The target is the transcription regulator PadR N-terminal domain-containing protein from a Thermoproteota archaeon.

Target sequence: MAPGRGPEMGRRWRWGARGAGLYGLYPTLVLLMISKGHTHGYEIKRRIEELTGSPLPEGLIYVTLRRLEASGLVVSTPVPGDPRGKRVYQLTPAGWQVLSARLAELRAMKGFIDAVLRFYEGGP

Starting minibinder: SEELEAELRALKREYRSTRRRYRATERLLQRAVRRTARAVRRSGSRRYKRRLARLRDLLRHFQPFFKAVMRMMAAEIADAKQEIAEEEAEEAQ

Backbone model:
Amino acid sequence: MAPGRGPEMGRRWRWGARGAGLYGLYPTLVLLMISKGHTHGYEIKRRIEELTGSPLPEGLIYVTLRRLEASGLVVSTPVPGDPRGKRVYQLTPAGWQVLSARLAELRAMKGFIDAVLRFYEGGP
Amino acid sequence: SEELEAELRALKREYRSTRRRYRATERLLQRAVRRTARAVRRSGSRRYKRRLARLRDLLRHFQPFFKAVMRMMAAEIADAKQEIAEEEAEEAQ
Repeated sequence: MAPGRGPEMGRRWRWGARGAGLYGLYPTLVLLMISKGHTHGYEIKRRIEELTGSPLPEGLIYVTLRRLEASGLVVSTPVPGDPRGKRVYQLTPAGWQVLSARLAELRAMKGFIDAVLRFYEGGP
Repeated sequence: SEELEAELRALKREYRSTRRRYRATERLLQRAVRRTARAVRRSGSRRYKRRLARLRDLLRHFQPFFKAVMRMMAAEIADAKQEIAEEEAEEAQ
């Protein structure tokens, strides 16, 4: 099952230019999980894996978070007293705007799929 | 790299091709709506009225879907451009 989630499905992972791009599906899922209160990188990764049913490369979450922060879509602060140096991530106003736009695009796609199904079910 | 540049060109070609095909689909749906609306006016058929409603529903949802697809493909192009820019910045160091 891994290839459907792996290298040949790596064409799926070109959702932004190397899977870590700002505008692909994976960065959208990262922003979404932060918006739902999943604020640590490991937690975010686990929640995305649960949602998609696919394991993700170990470092992809941290590369993605770094690019999102560099682009001003998220900010992070260290967890006080945490010996592992965990960081808490939060969406910026720009991050919320990008997430909202991506969710609107997903809603438009769902709307059309539903319209096609209604049209088919309605017959000639 | 030359490979990244070739990929960018291919993405742009796919974008233009998809835009052309979806515009053609939109025009076909618009024509079908107009033809069916004329049939309703001539006959008043309940069957034609139901088909008109469904065609209008399909067109109404197709237009935002088309825009969403084009925005997602544009995002893929933007990401490819960013990767090329990052590569160039690394070479400058």

Every effect comes from comparing modelled interfaces, so structures and outcomes alike are computed rather than measured.

In round 1, D79E should bind about as well as the parent, the best design so far, which is replaced only when a variant beats it. Asp79, on the binder's second helix, rests on target Gly21 and hydrogen-bonds to the backbone of target Leu22. The longer glutamate meets target Arg18 instead, apparently an even trade.

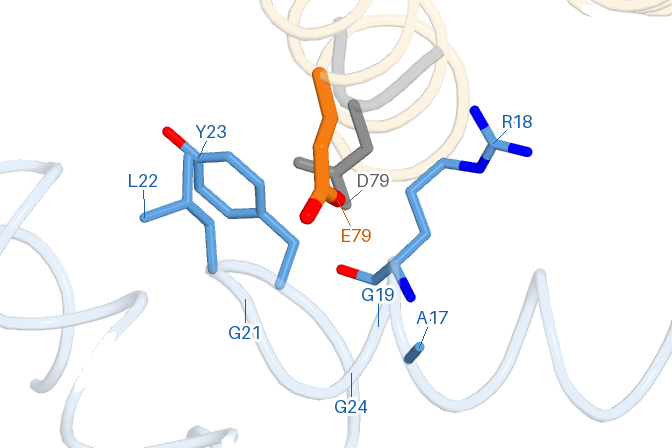
D79E near target Arg18, Gly21 and Leu22, with the old side chain gray, the new one orange and target residues blue. These views use one predicted model apiece and draw its polar contacts as dashes; some don't hold up in repeat predictions, and the text doesn't count them.

In round 2, there is reason to expect that R54G strengthens binding. Binder Arg54 lies against target Phe119, which glycine only grazes, and binder Glu7 gains a salt bridge to target Arg11. Removing a positive charge may suit the neighborhood of target Arg118, though the contacts do not establish this. R54G is carried forward.

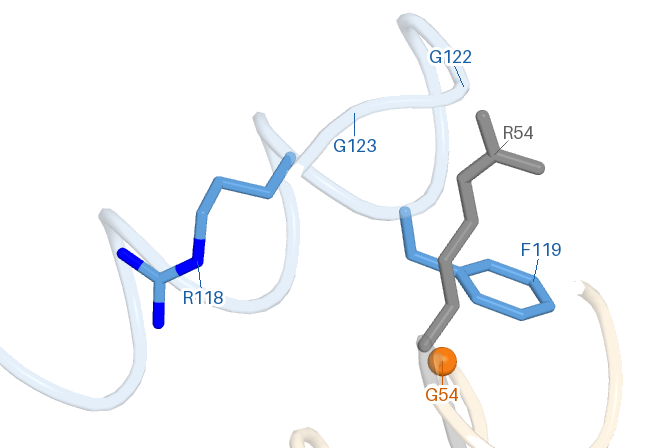
R54G beside target Arg118 and Phe119.

For P64K+E76D in round 3, the prediction is that binding deteriorates sharply. In the parent, Pro64 and Glu76 only brush target Ala108 and Arg18, respectively. The variant cannot be placed reliably on the target, leaving the loss unexplained.

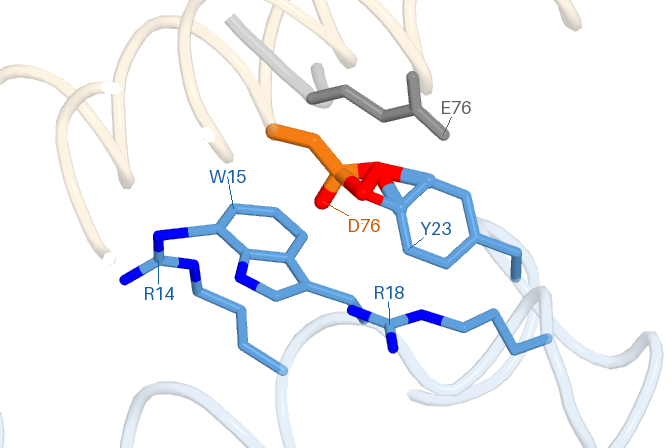
E76D near target Arg14, Trp15, Arg18 and Tyr23.

Round 4 assesses L58F, and the variant is predicted to bind far less strongly than the parent. Binder Leu58 nestles among target Ala115, Val116 and Phe119, whereas phenylalanine yields no dependable binding mode. This hydrophobic patch probably lacks room for a rigid ring.

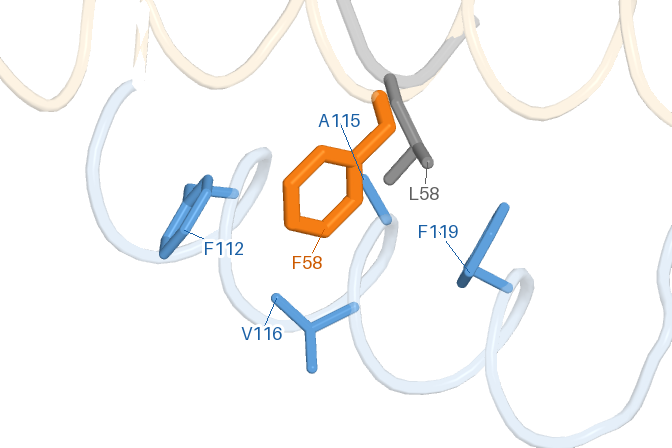
L58F among target Phe112, Ala115, Val116 and Phe119.

If D79L+Q82A, from round 5, is tested, it should come out ahead of the parent. Binder Asp79, by now only skimming a target loop, gives way to a leucine seated against target Pro27, Arg67 and Leu68. Binder Ala82 lightly touches target Ala70 and Ser71, where glutamine had no stable partner. The binder shifts, bringing its Met72 onto target Gly24. New nonpolar packing plausibly drives the gain, but neither substitution is isolated. Both are kept.

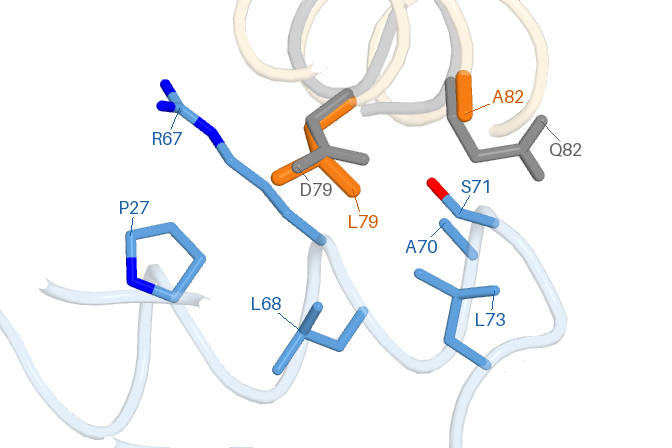
D79L+Q82A near target Pro27, Arg67, Leu68 and Ala70, with the old binder laid onto the new pose.

In round 6, A82F is expected to make binding much weaker. Binder Ala82 sits lightly by target Ala70 and Ser71, while phenylalanine leans on target Arg66 and Arg67. The ring may fit poorly where the methyl group sat, despite finding other contacts.

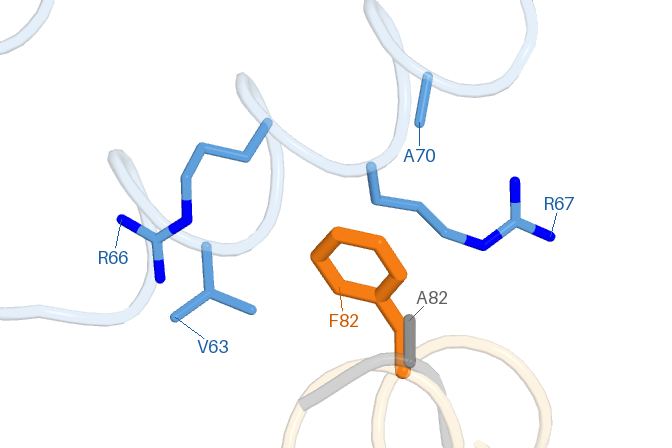
A82F near target Arg66, Arg67 and Ala70, with the old binder superimposed.

The takeaway for E76Y+L79N in round 7 is a large predicted loss of binding. Binder Tyr76 still touches target Gly24 but lacks glutamate's hydrogen bond to its backbone, and binder Asn79 trades leucine's packing for a hydrogen bond to target Arg67. The binder moves, its Met72 leaving target Gly24 and its Glu86 pairing with target Arg67. The new polar contacts seem poor compensation.

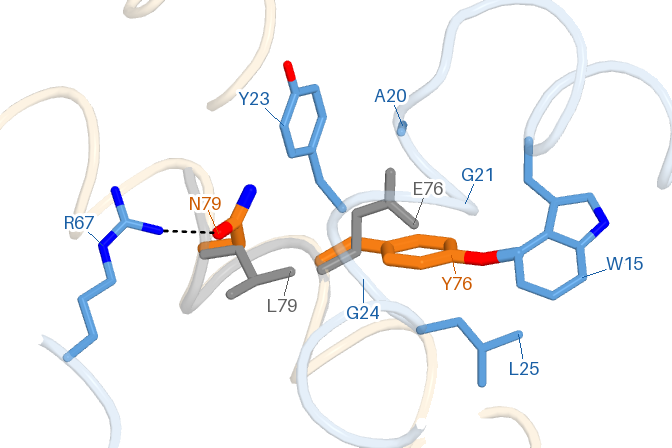
E76Y+L79N near target Gly24 and Arg67, with the old binder superimposed.

The M72N+M73V variant of round 8 is modelled to bind less strongly than the parent. Binder Met72 spans target Tyr23, Gly24, Glu105, Leu106 and Met109, while asparagine hardly reaches target Arg102 and Glu105. Binder Val73 loses methionine's contact with target Tyr23. The binder repositions, and new salt bridges from its Glu14 to target Arg14 and Arg18 apparently cannot replace the lost packing.

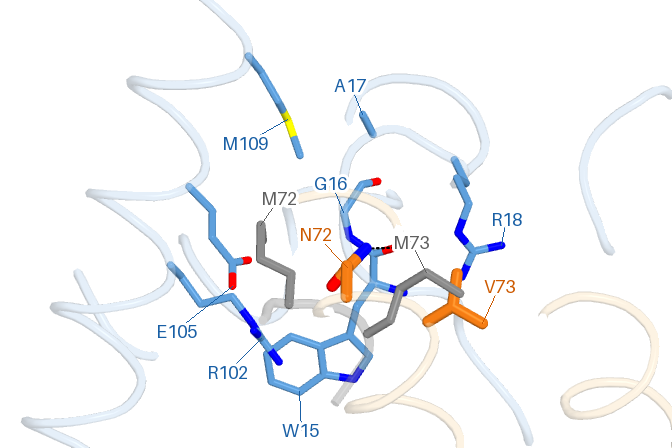
M72N+M73V near target Arg102, Glu105 and Met109.

In round 9, G54N+M72T should fall far behind the parent if tested. Binder Asn54 meets target Phe119 more fully than glycine does, while binder Thr72 exchanges methionine's broad reach for contact with target Trp15 and a hydrogen bond to target Glu105. As the pose changes, binder Ala68 and Arg71 lose their packing against target Met109 and Glu105. Either substitution could contribute.

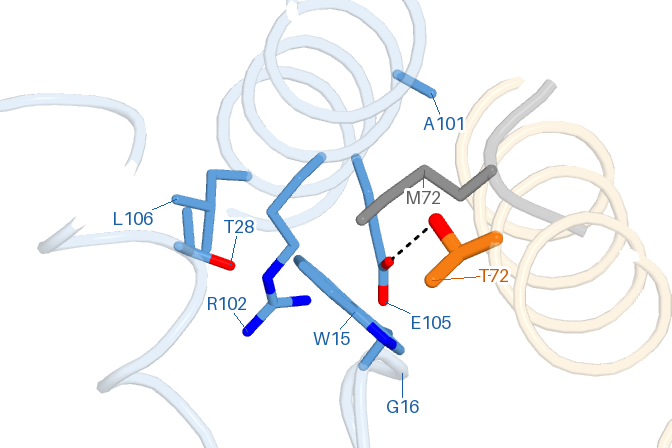
M72T near target Trp15, Glu105 and Leu106.

In round 10, there is reason to expect that E83A makes binding neither stronger nor weaker. Binder Glu83 forms a salt bridge with target Arg67, and alanine retains the contact without the charge. The bridge seems to add little, as is common when water competes for charged groups.

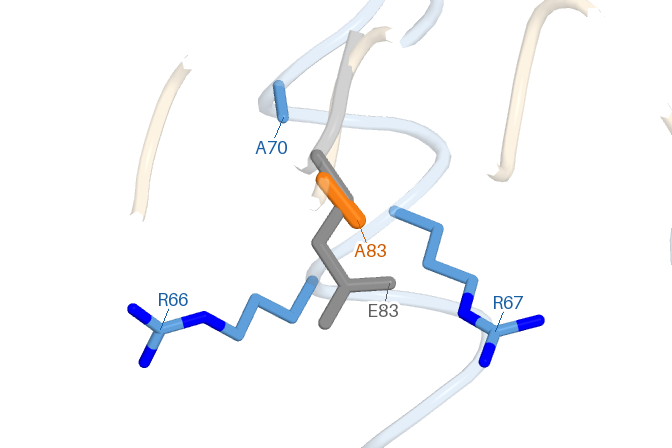
E83A beside target Arg66, Arg67 and Ala70.

For L58Y in round 11, computed binding deteriorates severely. Binder Leu58's fit against target Ala115, Val116 and Phe119 gives way to an uncertain placement. Tyrosine thus behaves like phenylalanine, reinforcing the inference that aromatic rings are too bulky here.

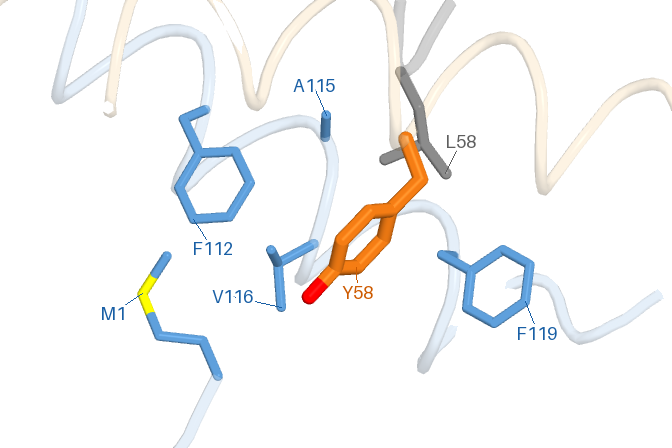
L58Y among target Phe112, Ala115, Val116 and Phe119.

Round 12 examines E7Q+A75Q, which is predicted to bind less strongly than the parent. On the binder's first helix, Glu7 bridges to target Arg18 and Arg67; neutral glutamine instead hydrogen-bonds to that Arg67 and touches target Pro3. Binder Gln75 only skims target Leu73, Val98 and Arg102, the last of which alanine already grazed. Lost charge pairing or an amide near nonpolar groups could be responsible.

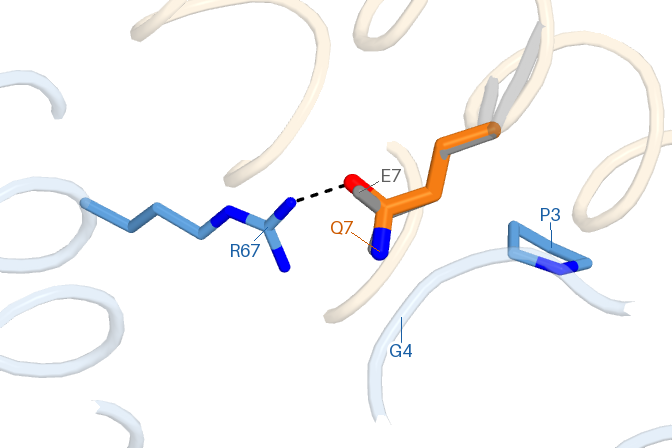
E7Q near target Pro3, Gly4 and Arg67, with the old binder superimposed.

If tested, H61Y+E76L from round 13 should trail the parent by a wide margin. Binder His61 lies against target Gly111, Phe112 and Ala115, and binder Glu76 hydrogen-bonds to the backbone of target Gly24. The variant has no trustworthy pose, so crowding by tyrosine and loss of that bond remain conjectures.

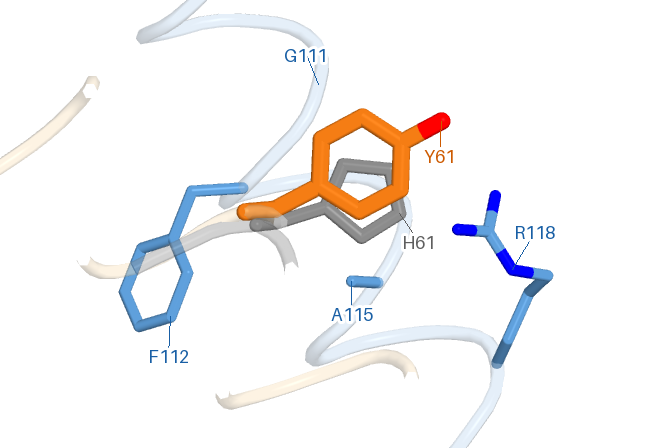
H61Y near target Gly111, Phe112 and Ala115.

In round 14, A82Q is expected to weaken binding greatly. Binder Gln82 engages target Arg67 in place of Ala70 and Ser71, and the binder shifts, taking its Met72 off target Gly24. Like phenylalanine here, glutamine may disturb the arrangement around that arginine.

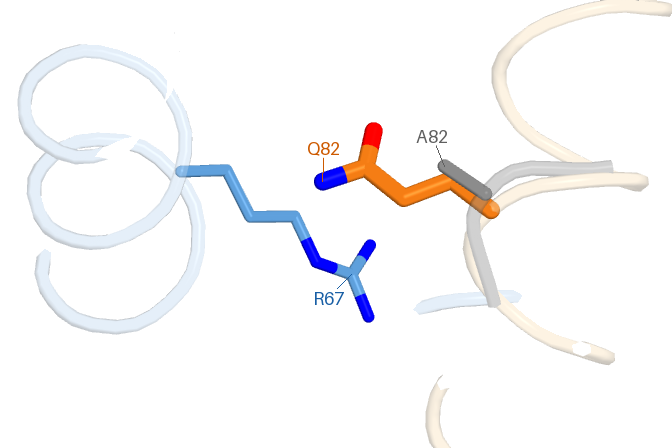
A82Q beside target Arg67, with the old binder superimposed.

The upshot for R71K+E83D in round 15 is that predicted binding deteriorates. Binder Lys71 keeps arginine's contact with target Glu105, and binder Asp83 keeps glutamate's salt bridge to target Arg67. Both side chains are shorter, but the contacts do not explain the loss.

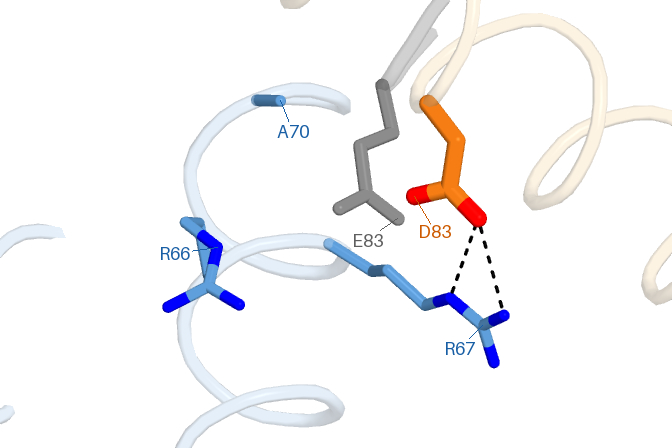
E83D beside target Arg66, Arg67 and Ala70.

The A82M+E83G variant of round 16 is computed to bind about as strongly as the parent. Binder Met82 settles on target Ala70, which alanine only brushed, while binder Gly83 gives up the salt bridge to target Arg67. A larger residue at binder position 82 is therefore tolerable in this pairing, perhaps because it stays off that arginine.

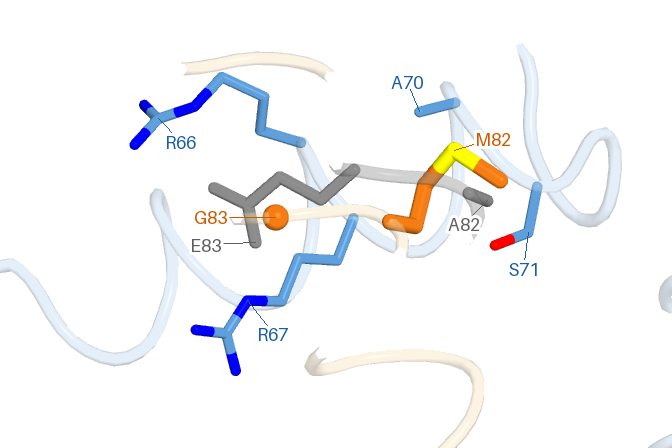
A82M+E83G near target Arg67, Ala70 and Ser71.

In round 17, E14Y should come out about level with the parent. Binder Glu14, on the first helix, both touches and hydrogen-bonds to target Tyr23. Tyrosine keeps only the packing, where its ring may offset the missing bond.

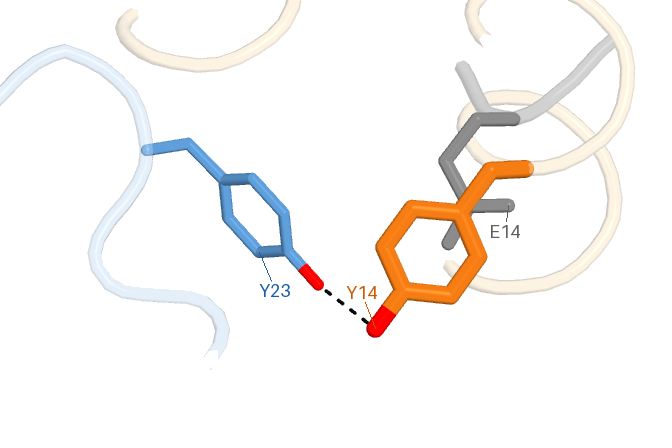
E14Y beside target Tyr23.

In round 18, there is reason to expect that M72T+E86F weakens binding. Binder Thr72 touches target Tyr23 and hydrogen-bonds to target Glu105 but loses methionine's reach to target Gly24, Leu106 and Met109. Binder Phe86 finds no lasting partner where glutamate grazed target Ala70. Every replacement of Met72 accompanies a loss, suggesting that its long nonpolar chain matters, though it is never changed alone.

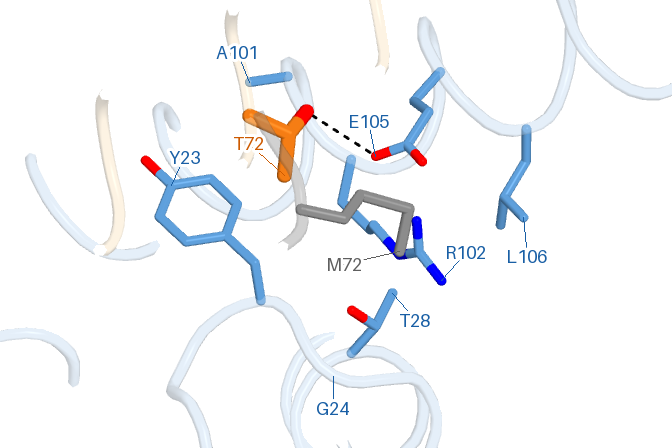
M72T near target Tyr23, Gly24, Glu105 and Leu106.

For A75F in round 19, the prediction is that binding improves greatly. Binder Ala75 scarcely reaches target Arg102, whereas phenylalanine presses against target Pro27, Leu73, Val98 and Arg102. The ring appears to fill a largely hydrophobic hollow next to binder Leu79, one that glutamine only skimmed. A75F is kept.

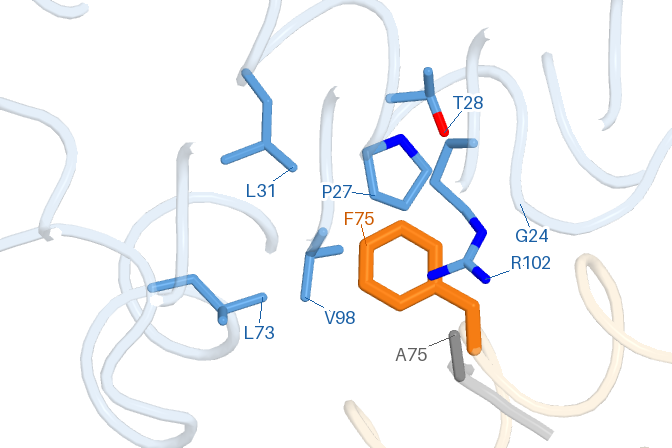
A75F among target Pro27, Leu73, Val98 and Arg102.

The best design overall is R54G+A75F+D79L+Q82A, which has a confidently modelled interface and is predicted to bind far better than the start.

Final sequence: SEELEAELRALKREYRSTRRRYRATERLLQRAVRRTARAVRRSGSRRYKRRLAGLRDLLRHFQPFFKAVMRMMAFEIALAKAEIAEEEAEEAQ

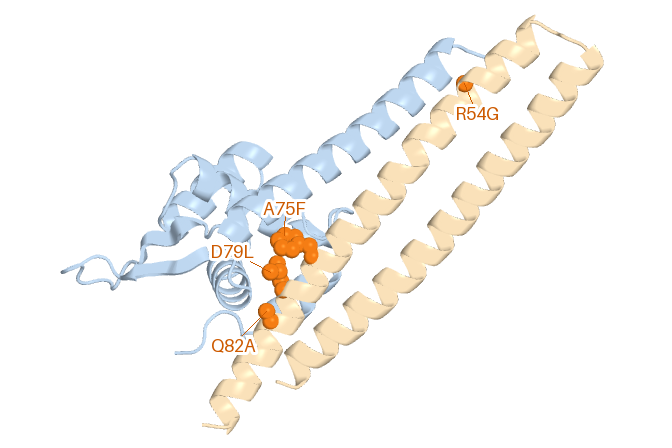
The final complex, with the target pale blue, the binder pale orange and side chains that differ from the start as orange spheres.

Against this target, the predictions favor a mostly hydrophobic stripe along the binder's second helix. Binder Leu58, His61, Phe62 and Phe65 cover the target helix from Met109 to Phe119. Further along the binder, they favor a long, flexible methionine at 72, an aromatic ring at 75, and leucine at 79 together with alanine at 82; glycine is preferred to arginine at 54. Acidic binder residues flank this stripe, with Glu7, Glu76 and Glu83 pairing with target arginines, although the charge at 83 appears dispensable. The predictions argue against aromatic rings at binder position 58, phenylalanine or glutamine at 82 and, less certainly because those substitutions come in pairs, short polar residues at 72 and 79 or the replacement of Glu76.